# A nanobody against a TIGR02444 family protein

The target is a TIGR02444 family protein from Pseudomonadota.

Target sequence: MRLAVFAAGTMLALVAQAQSAPSRYEFDRPQLLAQQLLWGVVHGVRLLGMACHRRGDQAAALAYVAWLDQQWPRIRAAERELSRHYFDREQVPMEAIDAALKLRPALERPDSELGEACATLPAALATPRYDLERYYQEKLKQ

Starting nanobody, numbered sequentially along the chain: QVQLVESGGGLVQVGGSLRLSCVVSGSVPRLFLMGWYRQAPGKRREMVADILDEVSIRYAGSVKGRFTISRDNAKKTSYLQMNNVKPEDTGVYYCRLGNSLSYWGQGTQVTVSS

Predicted starting complex, target first:
Amino acid sequence: MRLAVFAAGTMLALVAQAQSAPSRYEFDRPQLLAQQLLWGVVHGVRLLGMACHRRGDQAAALAYVAWLDQQWPRIRAAERELSRHYFDREQVPMEAIDAALKLRPALERPDSELGEACATLPAALATPRYDLERYYQEKLKQ
Amino acid sequence: QVQLVESGGGLVQVGGSLRLSCVVSGSVPRLFLMGWYRQAPGKRREMVADILDEVSIRYAGSVKGRFTISRDNAKKTSYLQMNNVKPEDTGVYYCRLGNSLSYWGQGTQVTVSS
């Protein structure tokens, strides 16, 4: 695991988590792999967004929710495909997909240490790097 | 065409209980951040409680331990259980849905009497 946790706050750590090579990823199926990797990004942003909400950072919480809503078509497509792949169902709880991909259930840092990450979250989510359709298409072509 | 309709308001005695409901209708198939706000006469609207998904809940300090927010996603409904109410809880209570846009209900009056 890369120790990029020191740079650019929580967003780089989330990408590093998604780039782990867990045994449950389908590396020889490009469409499925792209959705598995995308789910890792969604998972990490969700963990941070919820933590920022718990901290009382309303701007971060609202930015996270706006991002979810804007990205929902891509997230829903990944949810459907991963639900079918792992559970033979059209939809399962997001936590079930997280577990199937062996994603961590919580951030490594406590909520009290997330002030800077929460402060930067609104700006980070507004960048093209968190346009999930772009992310999906880039990963699909790799 | 998202609509939020609050209900359950009314007159309640100091120390009593009241349960508010907020039903979301329209074409919002996902409910991310649901909240309750209140506005007393002559004051600004303030957050009372909100719930992000089903796991991240916040309360204003003045209501912690007395109020409980919950949600039923199948019914597209948020609830605010108000226990041990005080005169300062008097006001109009508004439901909020926070997605890309914030949506607000029309409000329901709660009046706490001695």
């Amino acid at each position: 695991m890369r120790l990029a946790v020191f740079a650019a706050g929580t967003m780089l750590a989330l990408v590093a988590q998604a780039q782990s090579a867990p045994s449950r990823y389908e590396f020889d199926r490009p469409q499925l792999l792209a959705q598995q990797l995308l789910w890792g990004v969604v998972h990490g942003v969700r963990l941070l967004g919820m933590a920022c909400h718990r901290r009382g950072d309303q701007a971060a919480a609202l930015a996270y929710v706006a991002w979810l809503d804007q990205q929902w078509p891509r997230i829903r497509a990944a949810e459907r495909e991963l639900s079918r792949h792992y559970f033979d169902r059209e939809q399962v709880p997001m936590e079930a997909i997280d577990a199937a991909l062996k994603l961590r259930p919580a951030l490594e840092r406590p909520d009290s240490e997330l002030g800077e990450a929460c402060a930067t979250l609104p700006a980070a989510l507004a960048t093209p790097r968190y346009d999930l359709e772009r992310y999906y298409q880039e990963k699909l072509k790799q | 065409q998202v609509q939020l309709v609050e209900s359950g308001g009314g007159l309640v005695q100091v120390g009593g209980s009241l349960r508010l409901s907020c039903v979301v209708s329209g074409s919002v198939p996902r409910l991310f951040l649901m909240g309750w706000y209140r506005q007393a006469p002559g004051k600004r609207r303030e957050m009372v409680a909100d719930i992000l998904d089903e796991v991240s809940i916040r309360y204003a300090g003045s209501v912690k331990g007395r109020f409980t927010i919950s949600r039923d996603n199948a019914k597209k409904t948020s609830y605010l259980q108000m226990n041990n109410v005080k005169p300062e809880d008097t006001g109009v209570y508004y439901c909020r849905l926070g997605n890309s846009l914030s949506y607000w209900g029309q409000g329901t009056q709660v009046t706490v009497s001695s």

All complexes described here are computer models, and the binding outcomes are predicted from them rather than measured.

## CDR2 and CDR1 on the target's helices

The first mutant carries D53E in CDR2, where Asp53 only grazes the target's Arg46, Met50 and Tyr64. The substitution is predicted to strengthen binding and becomes part of the working design. Glu53 forms a salt bridge with Arg46, lies against Met50 and hydrogen-bonds to Tyr64. Its extra methylene probably brings the same negative charge within reach of these partners.

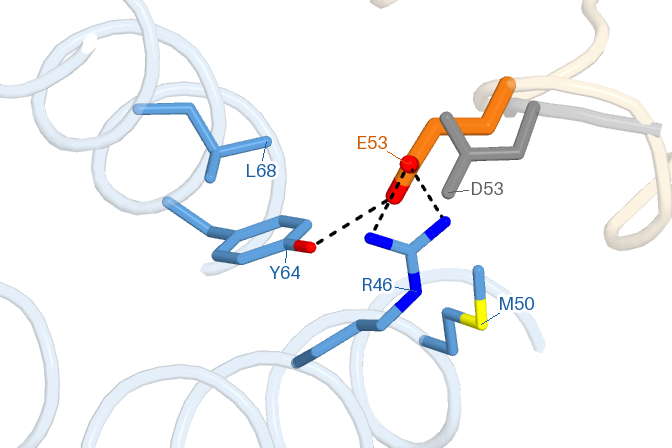
D53E, with the old side chain in gray, the new one in orange, and target residues Arg46, Met50, Tyr64 and Leu68 in blue. Each close-up shows one of several predicted models, with close polar atoms joined by dashes; the text goes by what most predictions agree on, which may be fewer bonds.

In CDR1, L33I replaces a leucine that rests on the target's Val65. Weaker binding is predicted, so Leu33 stays. Isoleucine still meets Val65 and adds target Ala61, so lost contact is not the explanation. A branch at the beta carbon, next to the backbone, may fit less comfortably here.

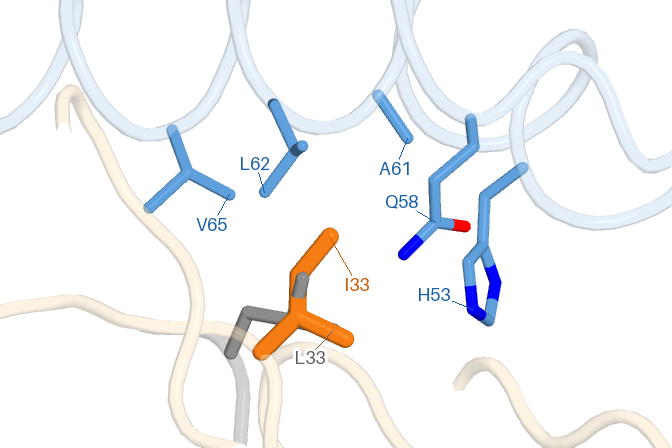
L33I among target residues Ala61, Leu62 and Val65.

## CDR3 at the target's Asp69

Binder Ser100 touches the target's Asp69 and hydrogen-bonds to it through both backbone and side chain. S100I is predicted to weaken binding and is set aside. Ile100 keeps the backbone bond and reaches target Ala66, while binder Ser56 gains a bond to the backbone of target Met50. The likely cost is a bulky hydrophobic group beside a carboxylate that needs water or polar partners.

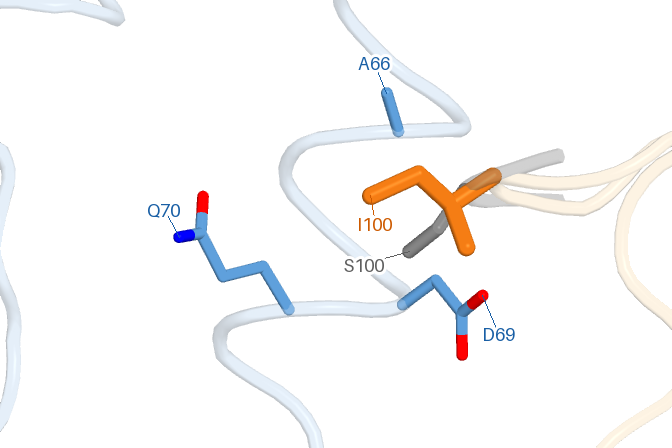
S100I beside target residues Ala66, Asp69 and Gln70.

S100A simply removes the hydroxyl that the same serine offers to Asp69. Predicted binding is about the same, and the working design retains serine. Alanine preserves the backbone hydrogen bond and the contact with Asp69, suggesting that the hydroxyl is dispensable and that isoleucine's difficulty is its bulk.

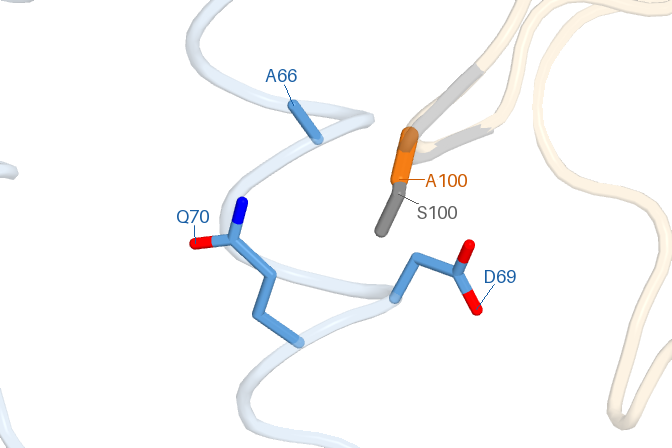
S100A beside target residues Ala66, Asp69 and Gln70.

## CDR2 around the target's Met50

S56H changes a binder serine that sits against the target's His53, hydrogen-bonding through backbone and side chain. The mutant makes little difference to predicted binding and is not carried forward. His56 leans on target Met50 instead, and binder Glu53 loses its salt bridge to target Arg46. The new packing may offset these losses, or the lost bonds may contribute only modestly.

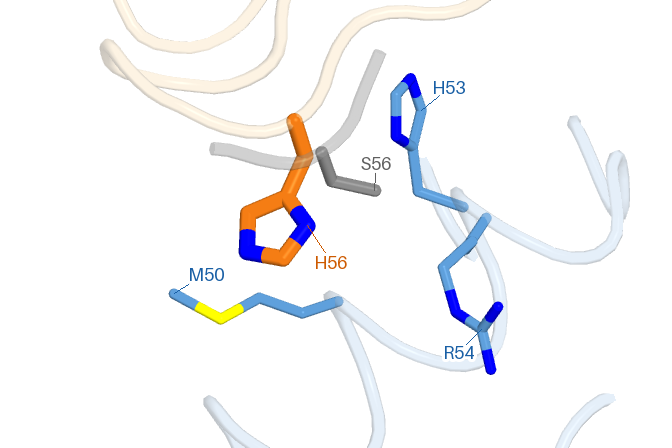
S56H with target residues Met50, His53 and Arg54.

Next door, V55A trims a binder valine that lies against the target's Met50. This is predicted to weaken binding, and valine is kept. Alanine hardly reaches Met50, and binder Phe32 loses its contacts with target Val65, Leu68 and Asp69. New contacts, from binder Leu31 to target Leu68 and from binder Ser56 to the Met50 backbone, do not make up the difference. Valine may therefore help seat the whole nanobody.

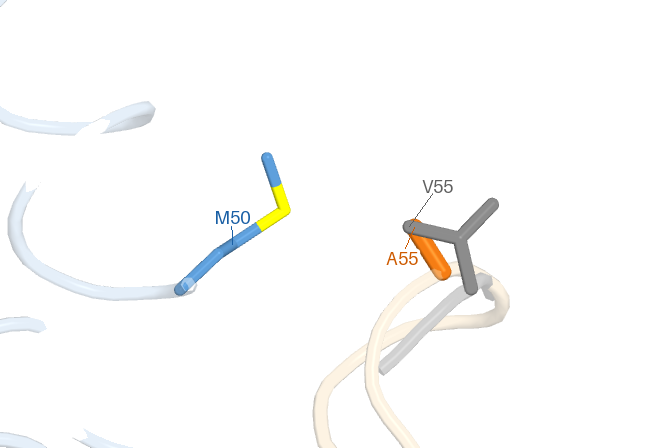
V55A opposite target Met50.

## Around the target's Trp72 and His53

F32Y adds a hydroxyl to the CDR1 ring that spans the target's Val65, Leu68, Asp69 and Trp72. Predicted binding holds roughly level, and Phe32 remains. Tyrosine keeps all these partners except Trp72, while binder Asn99 loses touch with Asp69. Either aromatic ring seems able to cover this helical surface adequately.

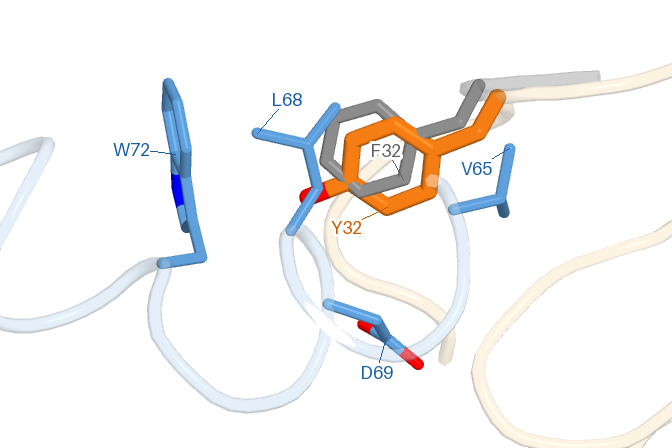
F32Y with target residues Val65, Leu68, Asp69 and Trp72.

In CDR2, D50Y replaces an aspartate that touches and hydrogen-bonds to the target's His53. The substitution is predicted to weaken binding greatly and is discarded. The mutant cannot be placed reliably on the target, so its contacts are unknown. A large ring plausibly crowds a site suited to a short polar partner for histidine.

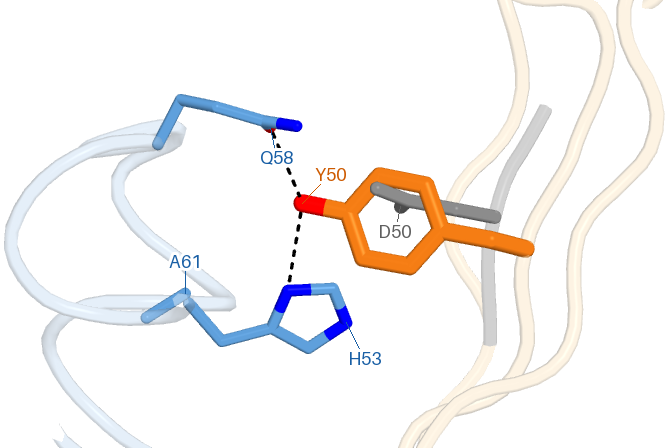
D50Y near target residues His53, Gln58 and Ala61.

Pro29 in CDR1 rests against the target's Trp72, and P29N exchanges it for asparagine. The mutant is predicted to strengthen binding, so P29N joins D53E in the working design. Asn29 keeps the Trp72 contact and hydrogen-bonds to both the backbone and side chain of target Asp69. The gain probably comes from these bonds, which proline cannot donate, although a less constrained loop may also help.

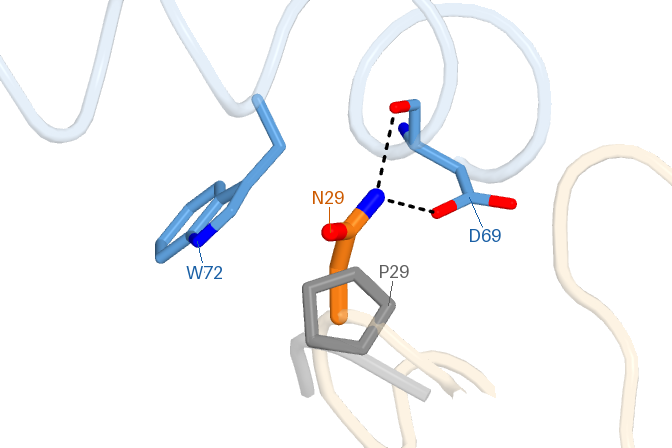
P29N with target residues Asp69 and Trp72.

S56H returns on this new background, where binder Ser56 still touches and hydrogen-bonds to the target's His53. Predicted binding is again essentially unchanged, and serine stays. This time histidine maintains those interactions and reaches target Arg54, but binder Glu53 slips off target Met50 and binder Arg58 off target Gly56. The gains and losses appear to cancel.

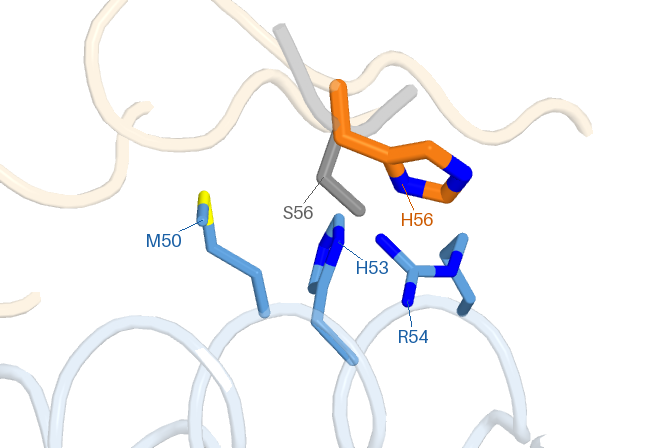
S56H in the Asn29 background, with target residues Met50, His53 and Arg54.

## CDR3 and CDR1 around the target's Leu62 and Val65

R96I alters a CDR3 arginine that lies against the target's Leu62. The prediction is for weaker binding, and Arg96 is retained. Isoleucine finds no lasting contact with the target. Although a hydrophobic residue might seem a natural partner for leucine, arginine's length is probably what bridges the gap.

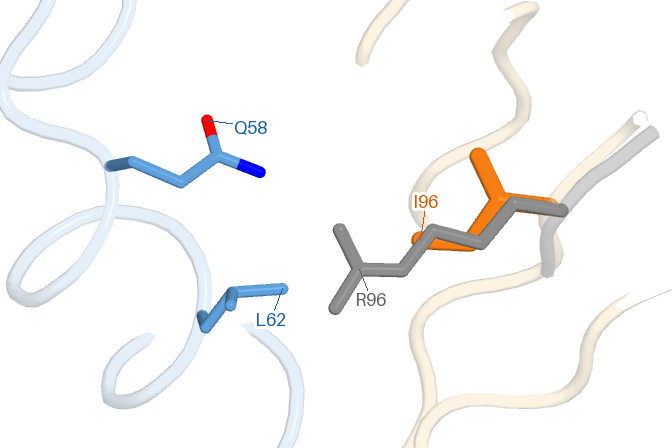
R96I near target residues Gln58 and Leu62.

F32T puts a small polar residue in place of the binder ring covering target Val65, Leu68, Asp69 and Trp72. Binding is predicted to weaken sharply, and the mutant is dropped. Threonine reaches only Val65, while binder Arg58 and Arg96 part from target Gly56 and Leu62, respectively. Binder Arg30 picks up Leu68 and binder Ser56 bonds to the target's Met50 backbone, but neither apparently replaces the ring's broad hydrophobic surface.

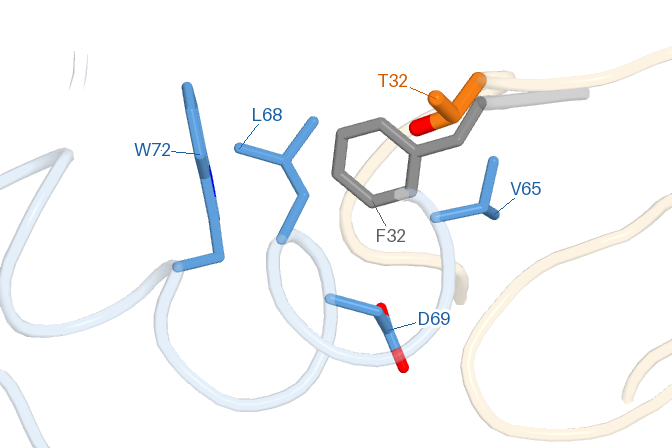
F32T with target residues Val65, Leu68, Asp69 and Trp72.

F32L offers the same target patch a hydrophobic but nonaromatic side chain. It is predicted to weaken binding, though less severely than threonine, and Phe32 stays. Leucine holds Val65, Leu68 and Asp69 but misses Trp72, and binder Asn29 loses both its Trp72 contact and its bond to the Asp69 backbone. Tyrosine also misses Trp72, without penalty in the earlier background, so the flat aromatic shape may matter more than that particular contact.

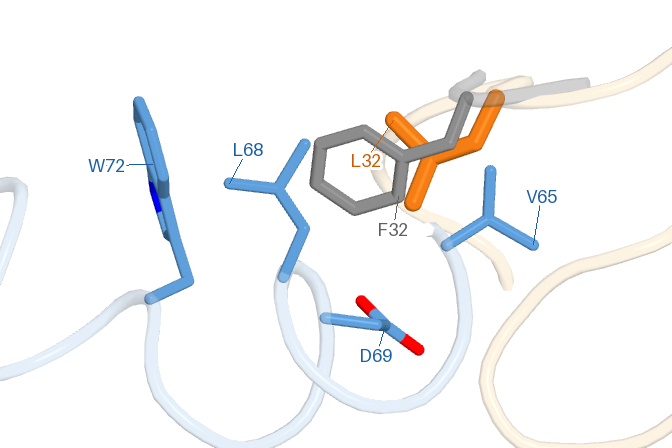
F32L with target residues Val65, Leu68, Asp69 and Trp72.

In CDR3, N99P replaces an asparagine that touches the target's Asp69. A large loss of binding is predicted, and the substitution is rejected. Proline contacts target Val65, Ala66 and Asp69, yet binder Ser100 loses its backbone bond to Asp69. Binder Arg96 also leaves target Leu62, and framework Tyr37 loses its hydrogen bond to target Gln58. Proline's rigid backbone probably reshapes the loop at the expense of the surrounding interface.

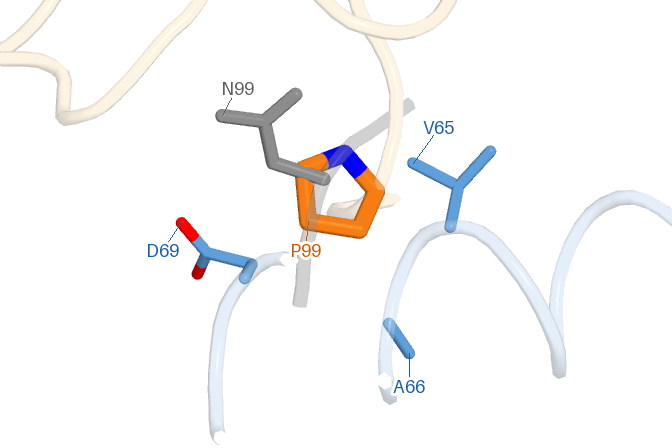
N99P with target residues Val65, Ala66 and Asp69.

G98D adds a charged side chain to the adjacent binder glycine, which just brushes the target's Val65. This is predicted to weaken binding severely, so glycine remains. No dependable model of the complex emerges to show why. There may be no room for a carboxylate, or the loop may need a backbone conformation that favors glycine.

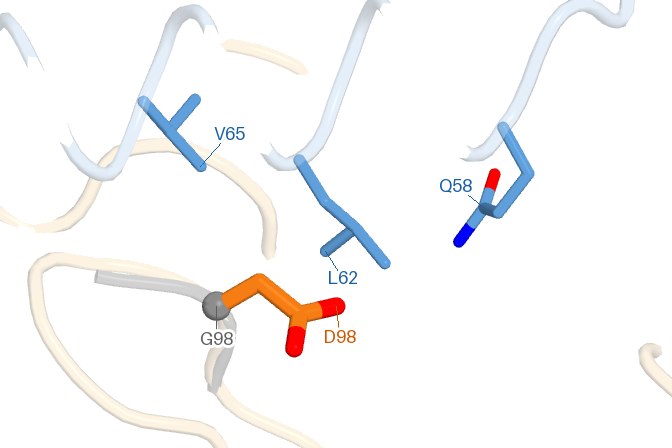
G98D laid onto the working design's pose, with target residues Gln58, Leu62 and Val65.

L33M gives an unbranched chain to the CDR1 position where leucine meets the target's Val65. Predicted binding scarcely moves, and leucine is kept. Methionine touches target Ala61, Leu62 and Val65, and binder Leu52 also gains contact with Val65. Tolerance of this flexible chain fits the idea that isoleucine's branching is awkward here, and it shows that wider contact need not improve a prediction.

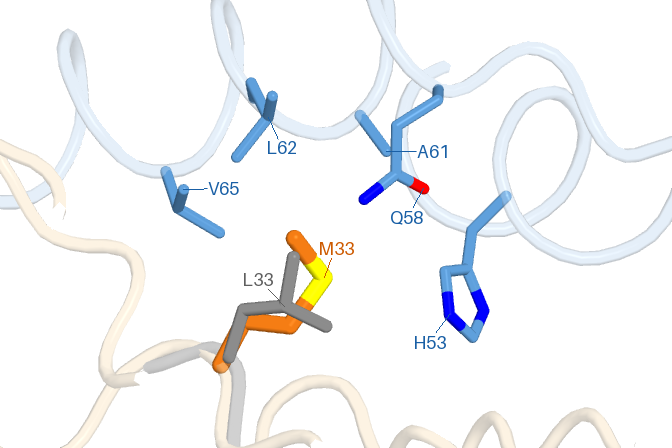
L33M among target residues Ala61, Leu62 and Val65.

## The interface as a whole

The best design combines D53E and P29N. Its interface is modeled with confidence, and it is predicted to bind far more strongly than the starting nanobody.

Final sequence: QVQLVESGGGLVQVGGSLRLSCVVSGSVNRLFLMGWYRQAPGKRREMVADILEEVSIRYAGSVKGRFTISRDNAKKTSYLQMNNVKPEDTGVYYCRLGNSLSYWGQGTQVTVSS

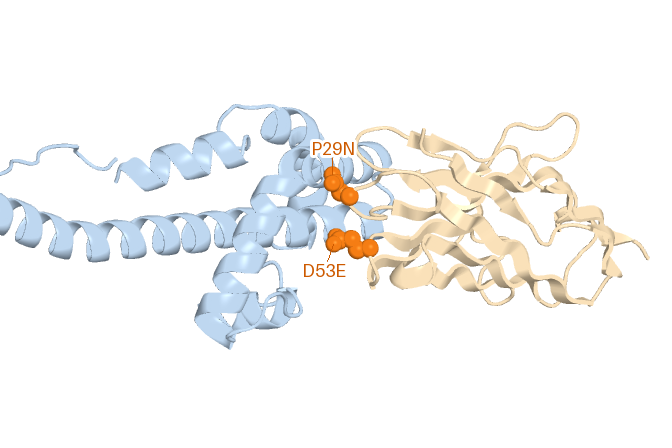
The final complex, with the target in pale blue, the binder in pale orange, and binder Asn29 and Glu53 as orange spheres.

Against this target, the predictions favor hydrophobic cover of the helices together with polar groups that reach their partners. On the binder, that means an aromatic ring at position 32 over target Val65 and Leu68, leucine or methionine at 33, and valine at 55 against target Met50. Glutamate suits position 53, facing target Arg46 and Tyr64, and asparagine suits position 29, facing target Asp69 and Trp72.

They also favor keeping binder Asp50 at target His53, the long Arg96 at target Leu62, and a small residue at 100 whose backbone can bond to target Asp69. Binder position 56 accepts serine or histidine. The predictions disfavor smaller side chains at binder positions 32, 55 and 96, isoleucine at 33 or 100, tyrosine at 50, and aspartate at 98 or proline at 99 in CDR3.